# Reading a nanobody interface with a GyrI-like protein

The target is a GyrI-like small molecule binding domain-containing protein from Bacillota, and the binder is a 121-residue nanobody, numbered sequentially along its chain. All structures here are models, and every effect on binding is a computational judgment of the modelled interface, not a measurement.

Target sequence: MYFRYHVNYDSPKTGQPVGLFVAVWHLVGKCLTEEETQEYWKNRKYFEEALPIPPFYSDGNTIGAVTWFKNNDKTSKLVNKLEFYFRMLKKYNVSVEVTETDSPGKIIYEDDYQVGVVASDIEK

Starting nanobody: QVQLVESGGGLVQAGGSLRLSCTASGYSFHLMTLAWYRQAPGKERELVAAIKLLVITDYADSVKGRFTISRDNTKNTVSLQMDSLKPEDTAVYYCNAERSRSLSSPPKQFWGQGTQVTVSS

In silico complex, binder last:
Amino acid sequence: MYFRYHVNYDSPKTGQPVGLFVAVWHLVGKCLTEEETQEYWKNRKYFEEALPIPPFYSDGNTIGAVTWFKNNDKTSKLVNKLEFYFRMLKKYNVSVEVTETDSPGKIIYEDDYQVGVVASDIEK
Amino acid sequence: QVQLVESGGGLVQAGGSLRLSCTASGYSFHLMTLAWYRQAPGKERELVAAIKLLVITDYADSVKGRFTISRDNTKNTVSLQMDSLKPEDTAVYYCNAERSRSLSSPPKQFWGQGTQVTVSS
Repeated sequence: MYFRYHVNYDSPKTGQPVGLFVAVWHLVGKCLTEEETQEYWKNRKYFEEALPIPPFYSDGNTIGAVTWFKNNDKTSKLVNKLEFYFRMLKKYNVSVEVTETDSPGKIIYEDDYQVGVVASDIEK
Repeated sequence: QVQLVESGGGLVQAGGSLRLSCTASGYSFHLMTLAWYRQAPGKERELVAAIKLLVITDYADSVKGRFTISRDNTKNTVSLQMDSLKPEDTAVYYCNAERSRSLSSPPKQFWGQGTQVTVSS
């Protein structure tokens, strides 16, 4: 079982709905106040330390991978730290959803928190 | 399956306060939308308050400013703080959980047994 927080517009790189972290990054420098931007960097630092960084980001994610959270005790505790991201999307009228699946795609990366996936050959 | 257990109902005088609590088990709490509904005798069940994604709340107009929904993901609880209670708030209050949509199945709803709230004049 995997889950993903996402918005209702797609990434041109992956062809999938944009994830929670990237969606709030899109607000930085456009909509966020100075105080909200400072809080953004504090939260970004926390998650950069709390989550492993998948290696496919080292070349800018040219394979178009999408990450999904595993549903376990580590991630259930981690999601309690997402309040800032949901609050910013709500404030700036960006719709956010959570989707679950047992079949997120072809798994090309895995750690204790997440999987990185690409589309199956049938669904490209 | 999701199991929901409500507590905190009772009898209170108008202008008083109550706090309802609901504990969820059987599925991941952080993936559920949680809500309180109420049903007075002879009336349809109505939404009172809902909370999604930690902070996205919705309230019935009749309770705005008086009721506050909150959730505690560490205790797997959702609560309804009810202040400035009126006799028309008298009803059975139900905890509701809606499991998020999946890629393969529609959302499902789960209900608690209900807890009675009675507000006397």

At the start, CDR1 rests His30 and Leu31 against target Phe3. CDR2 residues 53 to 56 cover target strand residues Tyr5 and Val98 and a helical face bearing Glu83, Phe86 and Lys90. CDR3 runs beside a target strand, where binder Arg101 and Leu103 form backbone hydrogen bonds with Glu100. Each round edits the best design so far and is compared with it.

## Round 1: p.Ile56Asp + p.Ser105Arg

In the binder, Ile56 of CDR2 packs against target Lys90, while Ser105 of CDR3 has no steady contact. Computed binding goes up, and both edits carry forward. Asp56 forms a salt bridge with Lys90, and Arg105 with target Glu100 and Asp102. Binder Ser104 also gains hydrogen bonds to target Thr101 and Asp102. Charge complementarity plausibly helps, though neither edit is isolated.

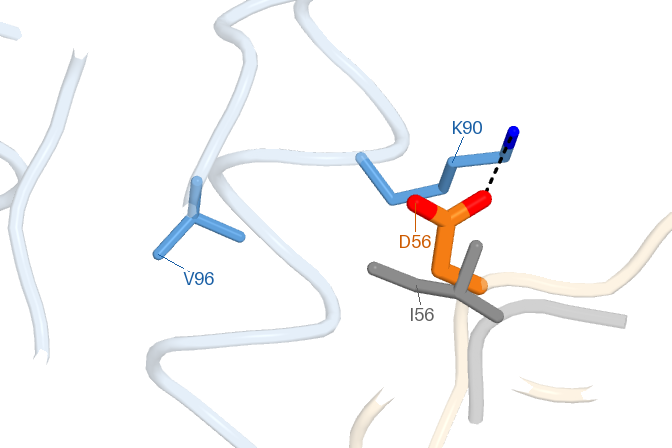
Binder p.Ile56Asp near target Lys90 and Val96, with the old side chain gray, the new one orange and target residues blue. Each close-up shows one of several predicted models, with close polar atoms joined by dashes; some don't hold up in repeat predictions, and the text doesn't count them.

## Round 2: p.Ser104Asn + p.Arg105Gly

Binder Ser104 hydrogen-bonds to target Thr101 and the Asp102 backbone, and Arg105 pairs with Glu100 and Asp102. Predicted affinity decreases sharply, so the edits are dropped. Asn104 preserves the hydrogen bonds, but Gly105 holds nothing. Losing the positive charge beside two carboxylates is the likelier cause.

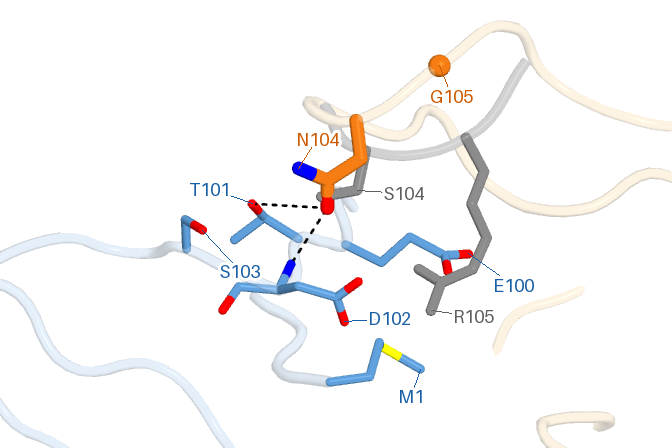
Binder p.Ser104Asn + p.Arg105Gly near target Glu100, Thr101 and Asp102.

## Round 3: p.Leu31Ile + p.Asp56Arg

Binder Leu31 lies against target Met1 and Phe3, and Asp56 pairs with Lys90. Predicted binding is essentially unchanged, and neither edit is kept. Ile31 additionally reaches target Val98, while Arg56 rests on Lys90 and hydrogen-bonds to the target Val94 backbone. That a charge reversal passes suggests the salt bridge is replaceable.

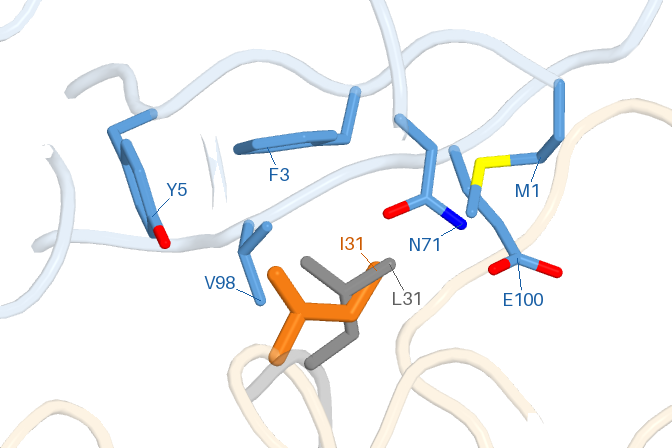
Binder p.Leu31Ile near target Met1, Phe3 and Val98.

## Round 4: p.Leu53Phe + p.Arg99Thr

Binder Leu53 sits among target Tyr5, Phe86, Val96 and Val98, whereas Arg99 only grazes Glu100. The variant performs about equally in silico and is set aside. Phe53 retains those neighbors and adds target Glu97; Thr99 has no steady partner. This hydrophobic patch apparently accepts either leucine or phenylalanine.

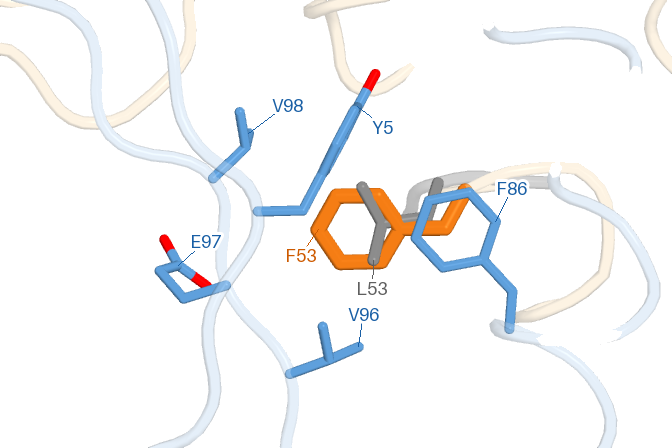
Binder p.Leu53Phe near target Tyr5, Phe86, Val96, Glu97 and Val98.

## Round 5: p.Leu54Arg + p.Asp56His

Binder Leu54 contacts Asn80, Glu83 and Phe86 on the target helix, and Asp56 pairs with Lys90. Computed binding goes down, and the pair is discarded. Arg54 hydrogen-bonds to Asn80 but loses Glu83, despite their opposite charges. His56 merely leans on Lys90. The new polar bonds may not repay the lost packing and salt bridge.

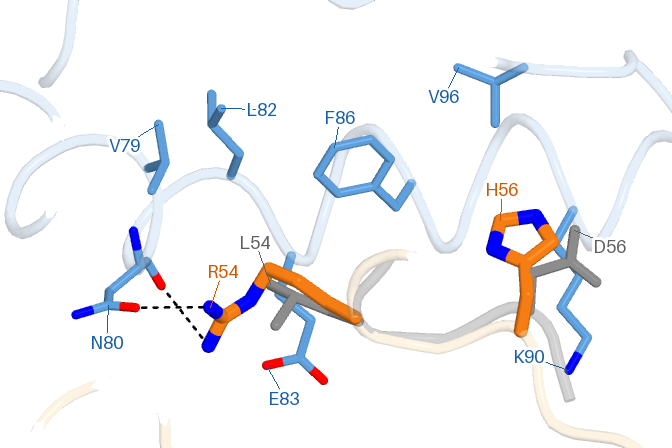
Binder p.Leu54Arg + p.Asp56His near target Asn80, Glu83, Phe86 and Lys90.

## Round 6: p.Asp56Glu + p.Ser100Tyr

Binder Asp56 holds its salt bridge to target Lys90, while Ser100 of CDR3 brushes target Val98 and Glu100. Predicted binding is much weaker, and both edits are dropped. Glu56 keeps the charge yet scarcely reaches Lys90, and Tyr100 only skims target Glu97. A large ring may fit poorly beside the strand, although either edit could contribute.

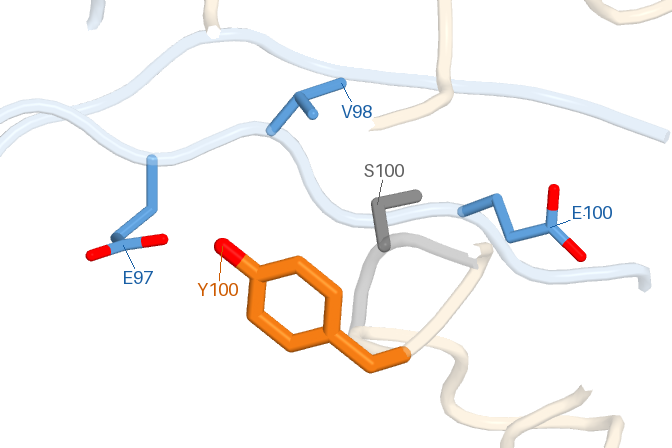
Binder p.Ser100Tyr near target Glu97, Val98 and Glu100.

## Round 7: p.Leu31Met + p.Asp56Leu

Binder Leu31 touches target Met1 and Phe3, and Asp56 pairs with Lys90. Predicted affinity holds level, so the best design so far stands. Met31 keeps the same partners, and Leu56 packs against target Phe86 and Lys90. Nonpolar contact, probably with the lysine's hydrocarbon stem, seems able to replace charge pairing.

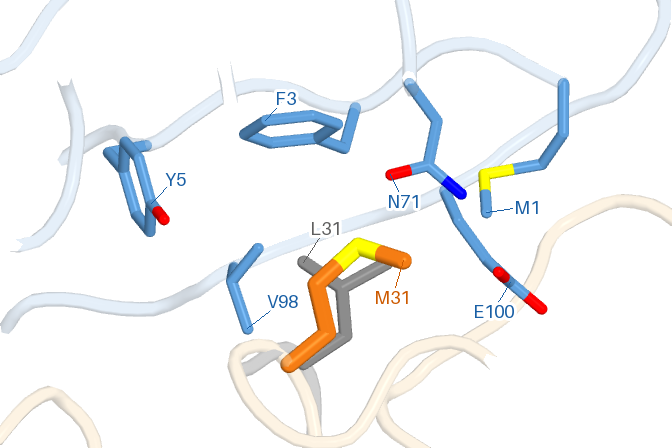
Binder p.Leu31Met near target Met1 and Phe3.

## Round 8: p.Asp56Ile + p.Asp58Asn

Two CDR2 aspartates change: Asp56, paired with target Lys90, and Asp58, which has no steady contact. The variant outperforms in silico and becomes the best design so far. The restored Ile56 packs against Lys90, while Asn58 stays free. Hydrogen bonds return from binder Val55, Asn73 and Ser100 to target Lys90, Asn80 and Glu100, respectively. Removing two negative charges may suit this partly acidic surface, and Arg105 now looks the likelier source of the first round's gain.

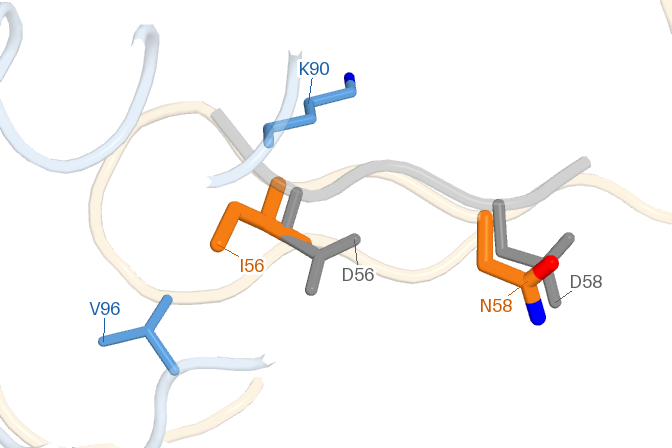
Binder p.Asp56Ile + p.Asp58Asn, with target Lys90 and Val96.

## Round 9: p.Met32Leu + p.Ser100Ala

Binder Met32 in CDR1 makes no steady target contact, and Ser100 hydrogen-bonds to target Glu100. Predicted affinity increases, and both edits are retained. Ala100 nestles against target Val98, while binder Ser102 takes up a hydrogen bond to Glu100. A methyl group plausibly suits the nonpolar valine. Leu32 remains out of contact but could help indirectly.

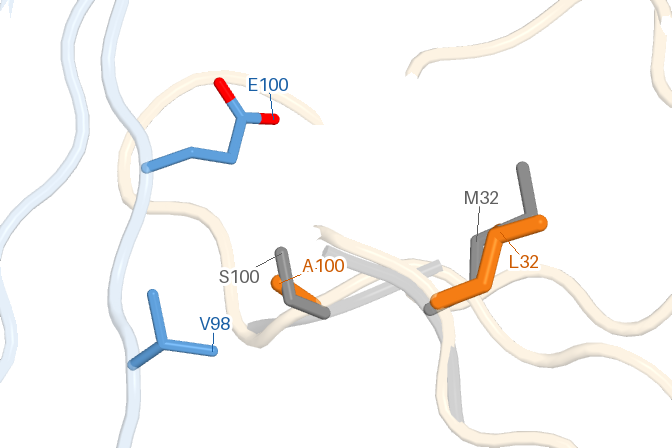
Binder p.Met32Leu + p.Ser100Ala, with target Val98 and Glu100.

## Round 10: p.Ser28Gln + p.Leu53Tyr

Binder Ser28 hydrogen-bonds to target Asn71, and Leu53 occupies the patch around Tyr5 and Phe86. Computed binding goes down steeply, and neither edit survives. Binder Gln28 and His30 both lack the Asn71 hydrogen bond. Tyr53 keeps the packing and bonds to the target Val98 backbone. Since phenylalanine was tolerated, a disturbed CDR1 or the cost of burying a hydroxyl is more plausible than ring size.

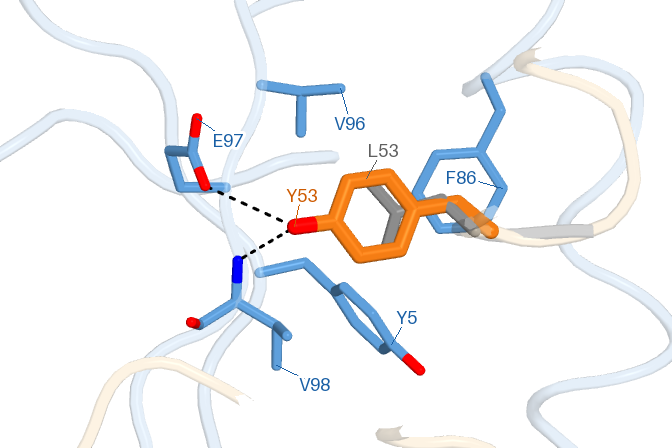
Binder p.Leu53Tyr near target Tyr5, Phe86 and Val98.

## Round 11: p.Arg101Lys + p.Lys108Gly

In CDR3, Arg101 bonds backbone to backbone with target Glu100, and Lys108 has no steady partner. Predicted binding stays about the same, and the edits are not adopted. Lys101 preserves the bond, as expected for a main-chain interaction, and Gly108 likewise stays off the target.

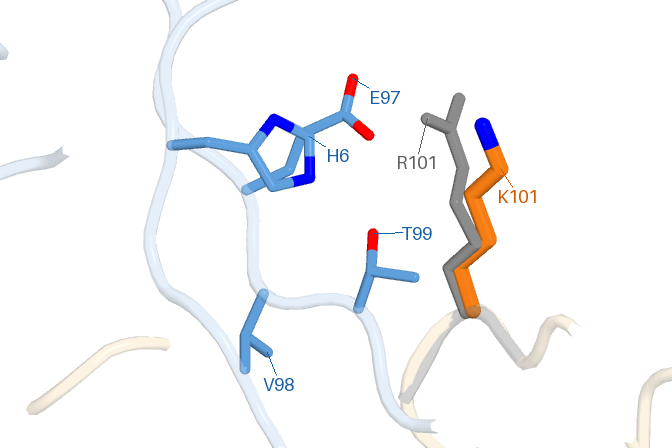
Binder p.Arg101Lys near target Glu97, Val98 and Thr99.

## Round 12: p.Leu53Ile + p.Leu103Pro

Binder Leu53 fills the hydrophobic patch; Leu103 contacts target Thr99 and Thr101 and shares a backbone hydrogen bond with Glu100. The variant underperforms in silico by a wide margin and is discarded. Ile53 keeps the same neighbors, but Pro103 makes only glancing contact. Proline lacks an amide hydrogen and constrains the backbone, so broken strand pairing is the leading explanation.

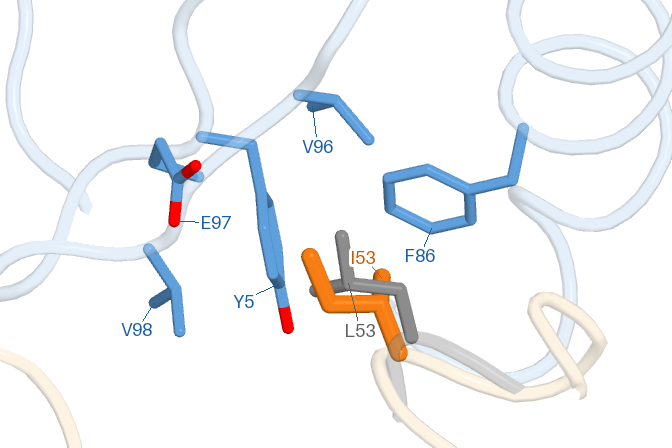
Binder p.Leu53Ile near target Tyr5, Phe86, Val96 and Val98.

## Round 13: p.Leu54Trp + p.Thr57Asn

Binder Leu54 lies on the target helix, and Thr57 hydrogen-bonds to target Lys90. Computed binding is steady, so the best design so far remains. Trp54 additionally reaches target Tyr5 and Val79, and Asn57 keeps the Lys90 bond. Binder His30 and Asn73 lose their bonds to target Asn71 and Asn80, perhaps offsetting the broader packing.

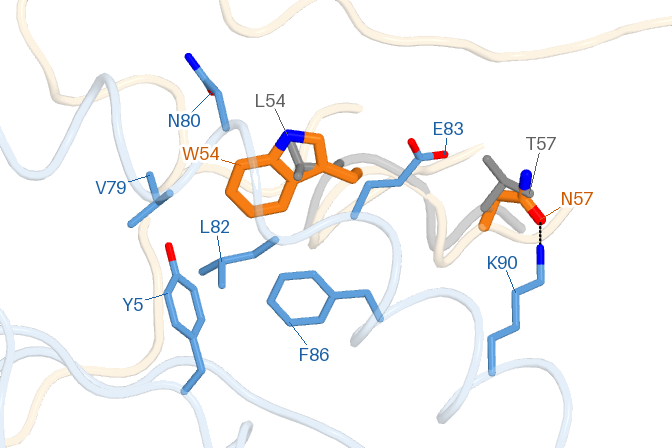
Binder p.Leu54Trp + p.Thr57Asn near target Tyr5, Val79, Phe86 and Lys90.

## Round 14: p.Thr57Tyr + p.Ala100Tyr

Binder Thr57 bonds to target Lys90, and Ala100 touches target Val98. Predicted affinity decreases greatly, and the edits are dropped. Tyr57 loses the hydrogen bond, Ile56 slips off Lys90, and Tyr100 finds no steady contact. Tyrosine at binder position 100 again accompanies a large loss, suggesting limited room, though it is never tested alone.

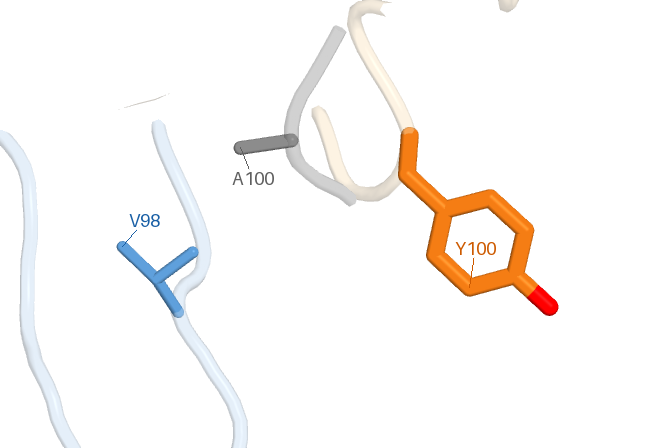
Binder p.Ala100Tyr near target Val98.

## Round 15: p.Val55Trp + p.Ser104Leu

Binder Val55 contacts target Glu83, Phe86 and Arg87 and hydrogen-bonds through its backbone to Lys90. Ser104 bonds to target Thr101 and Asp102. Predicted binding is far weaker, and neither edit is kept. Trp55 gains target Leu82 but loses Arg87 and Lys90, while Leu104 forfeits both hydrogen bonds. Excess bulk at the helix and lost polarity in CDR3 could each be responsible.

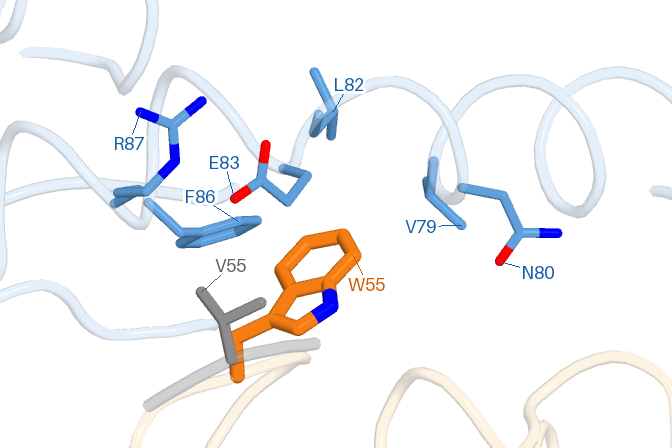
Binder p.Val55Trp near target Leu82, Glu83, Phe86 and Arg87.

## The resulting design

The overall best comes from round 9 and carries p.Met32Leu + p.Asp58Asn + p.Ser100Ala + p.Ser105Arg. Its predicted binding is far stronger than that of the starting nanobody, with a confidently modelled interface.

Final nanobody: QVQLVESGGGLVQAGGSLRLSCTASGYSFHLLTLAWYRQAPGKERELVAAIKLLVITNYADSVKGRFTISRDNTKNTVSLQMDSLKPEDTAVYYCNAERARSLSRPPKQFWGQGTQVTVSS

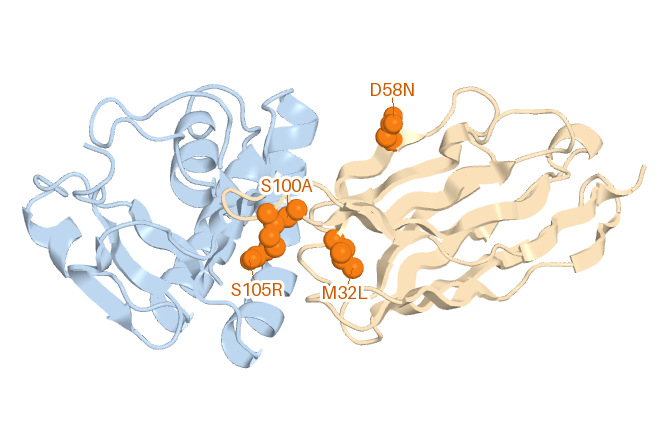
The whole final complex, with the target pale blue, the binder pale orange and side chains that differ from the start as orange spheres.

## What this target wants

In CDR3, the predictions favor a small residue at 100 against target Val98, backbone pairing from 101 and 103 to target Glu100, serine at 104, and arginine at 105 facing target Glu100 and Asp102.

In CDR2, they favor nonpolar packing around target Phe86: leucine or phenylalanine at 53, leucine or tryptophan at 54, and compact valine at 55. Target Lys90 is well served by isoleucine at 56 and a small hydrogen-bonding residue at 57, with no salt bridge required. In CDR1, Ser28 and His30 hold target Asn71, and position 31 accepts several hydrophobic side chains against target Phe3.

The predictions argue most against tyrosine at 100, proline at 103 and losing Arg105. Designs with Gln28, Tyr53, Arg54, Trp55, Tyr57 or Leu104 also fare worse in silico. Because every round pairs two edits, these single-position preferences remain inferences.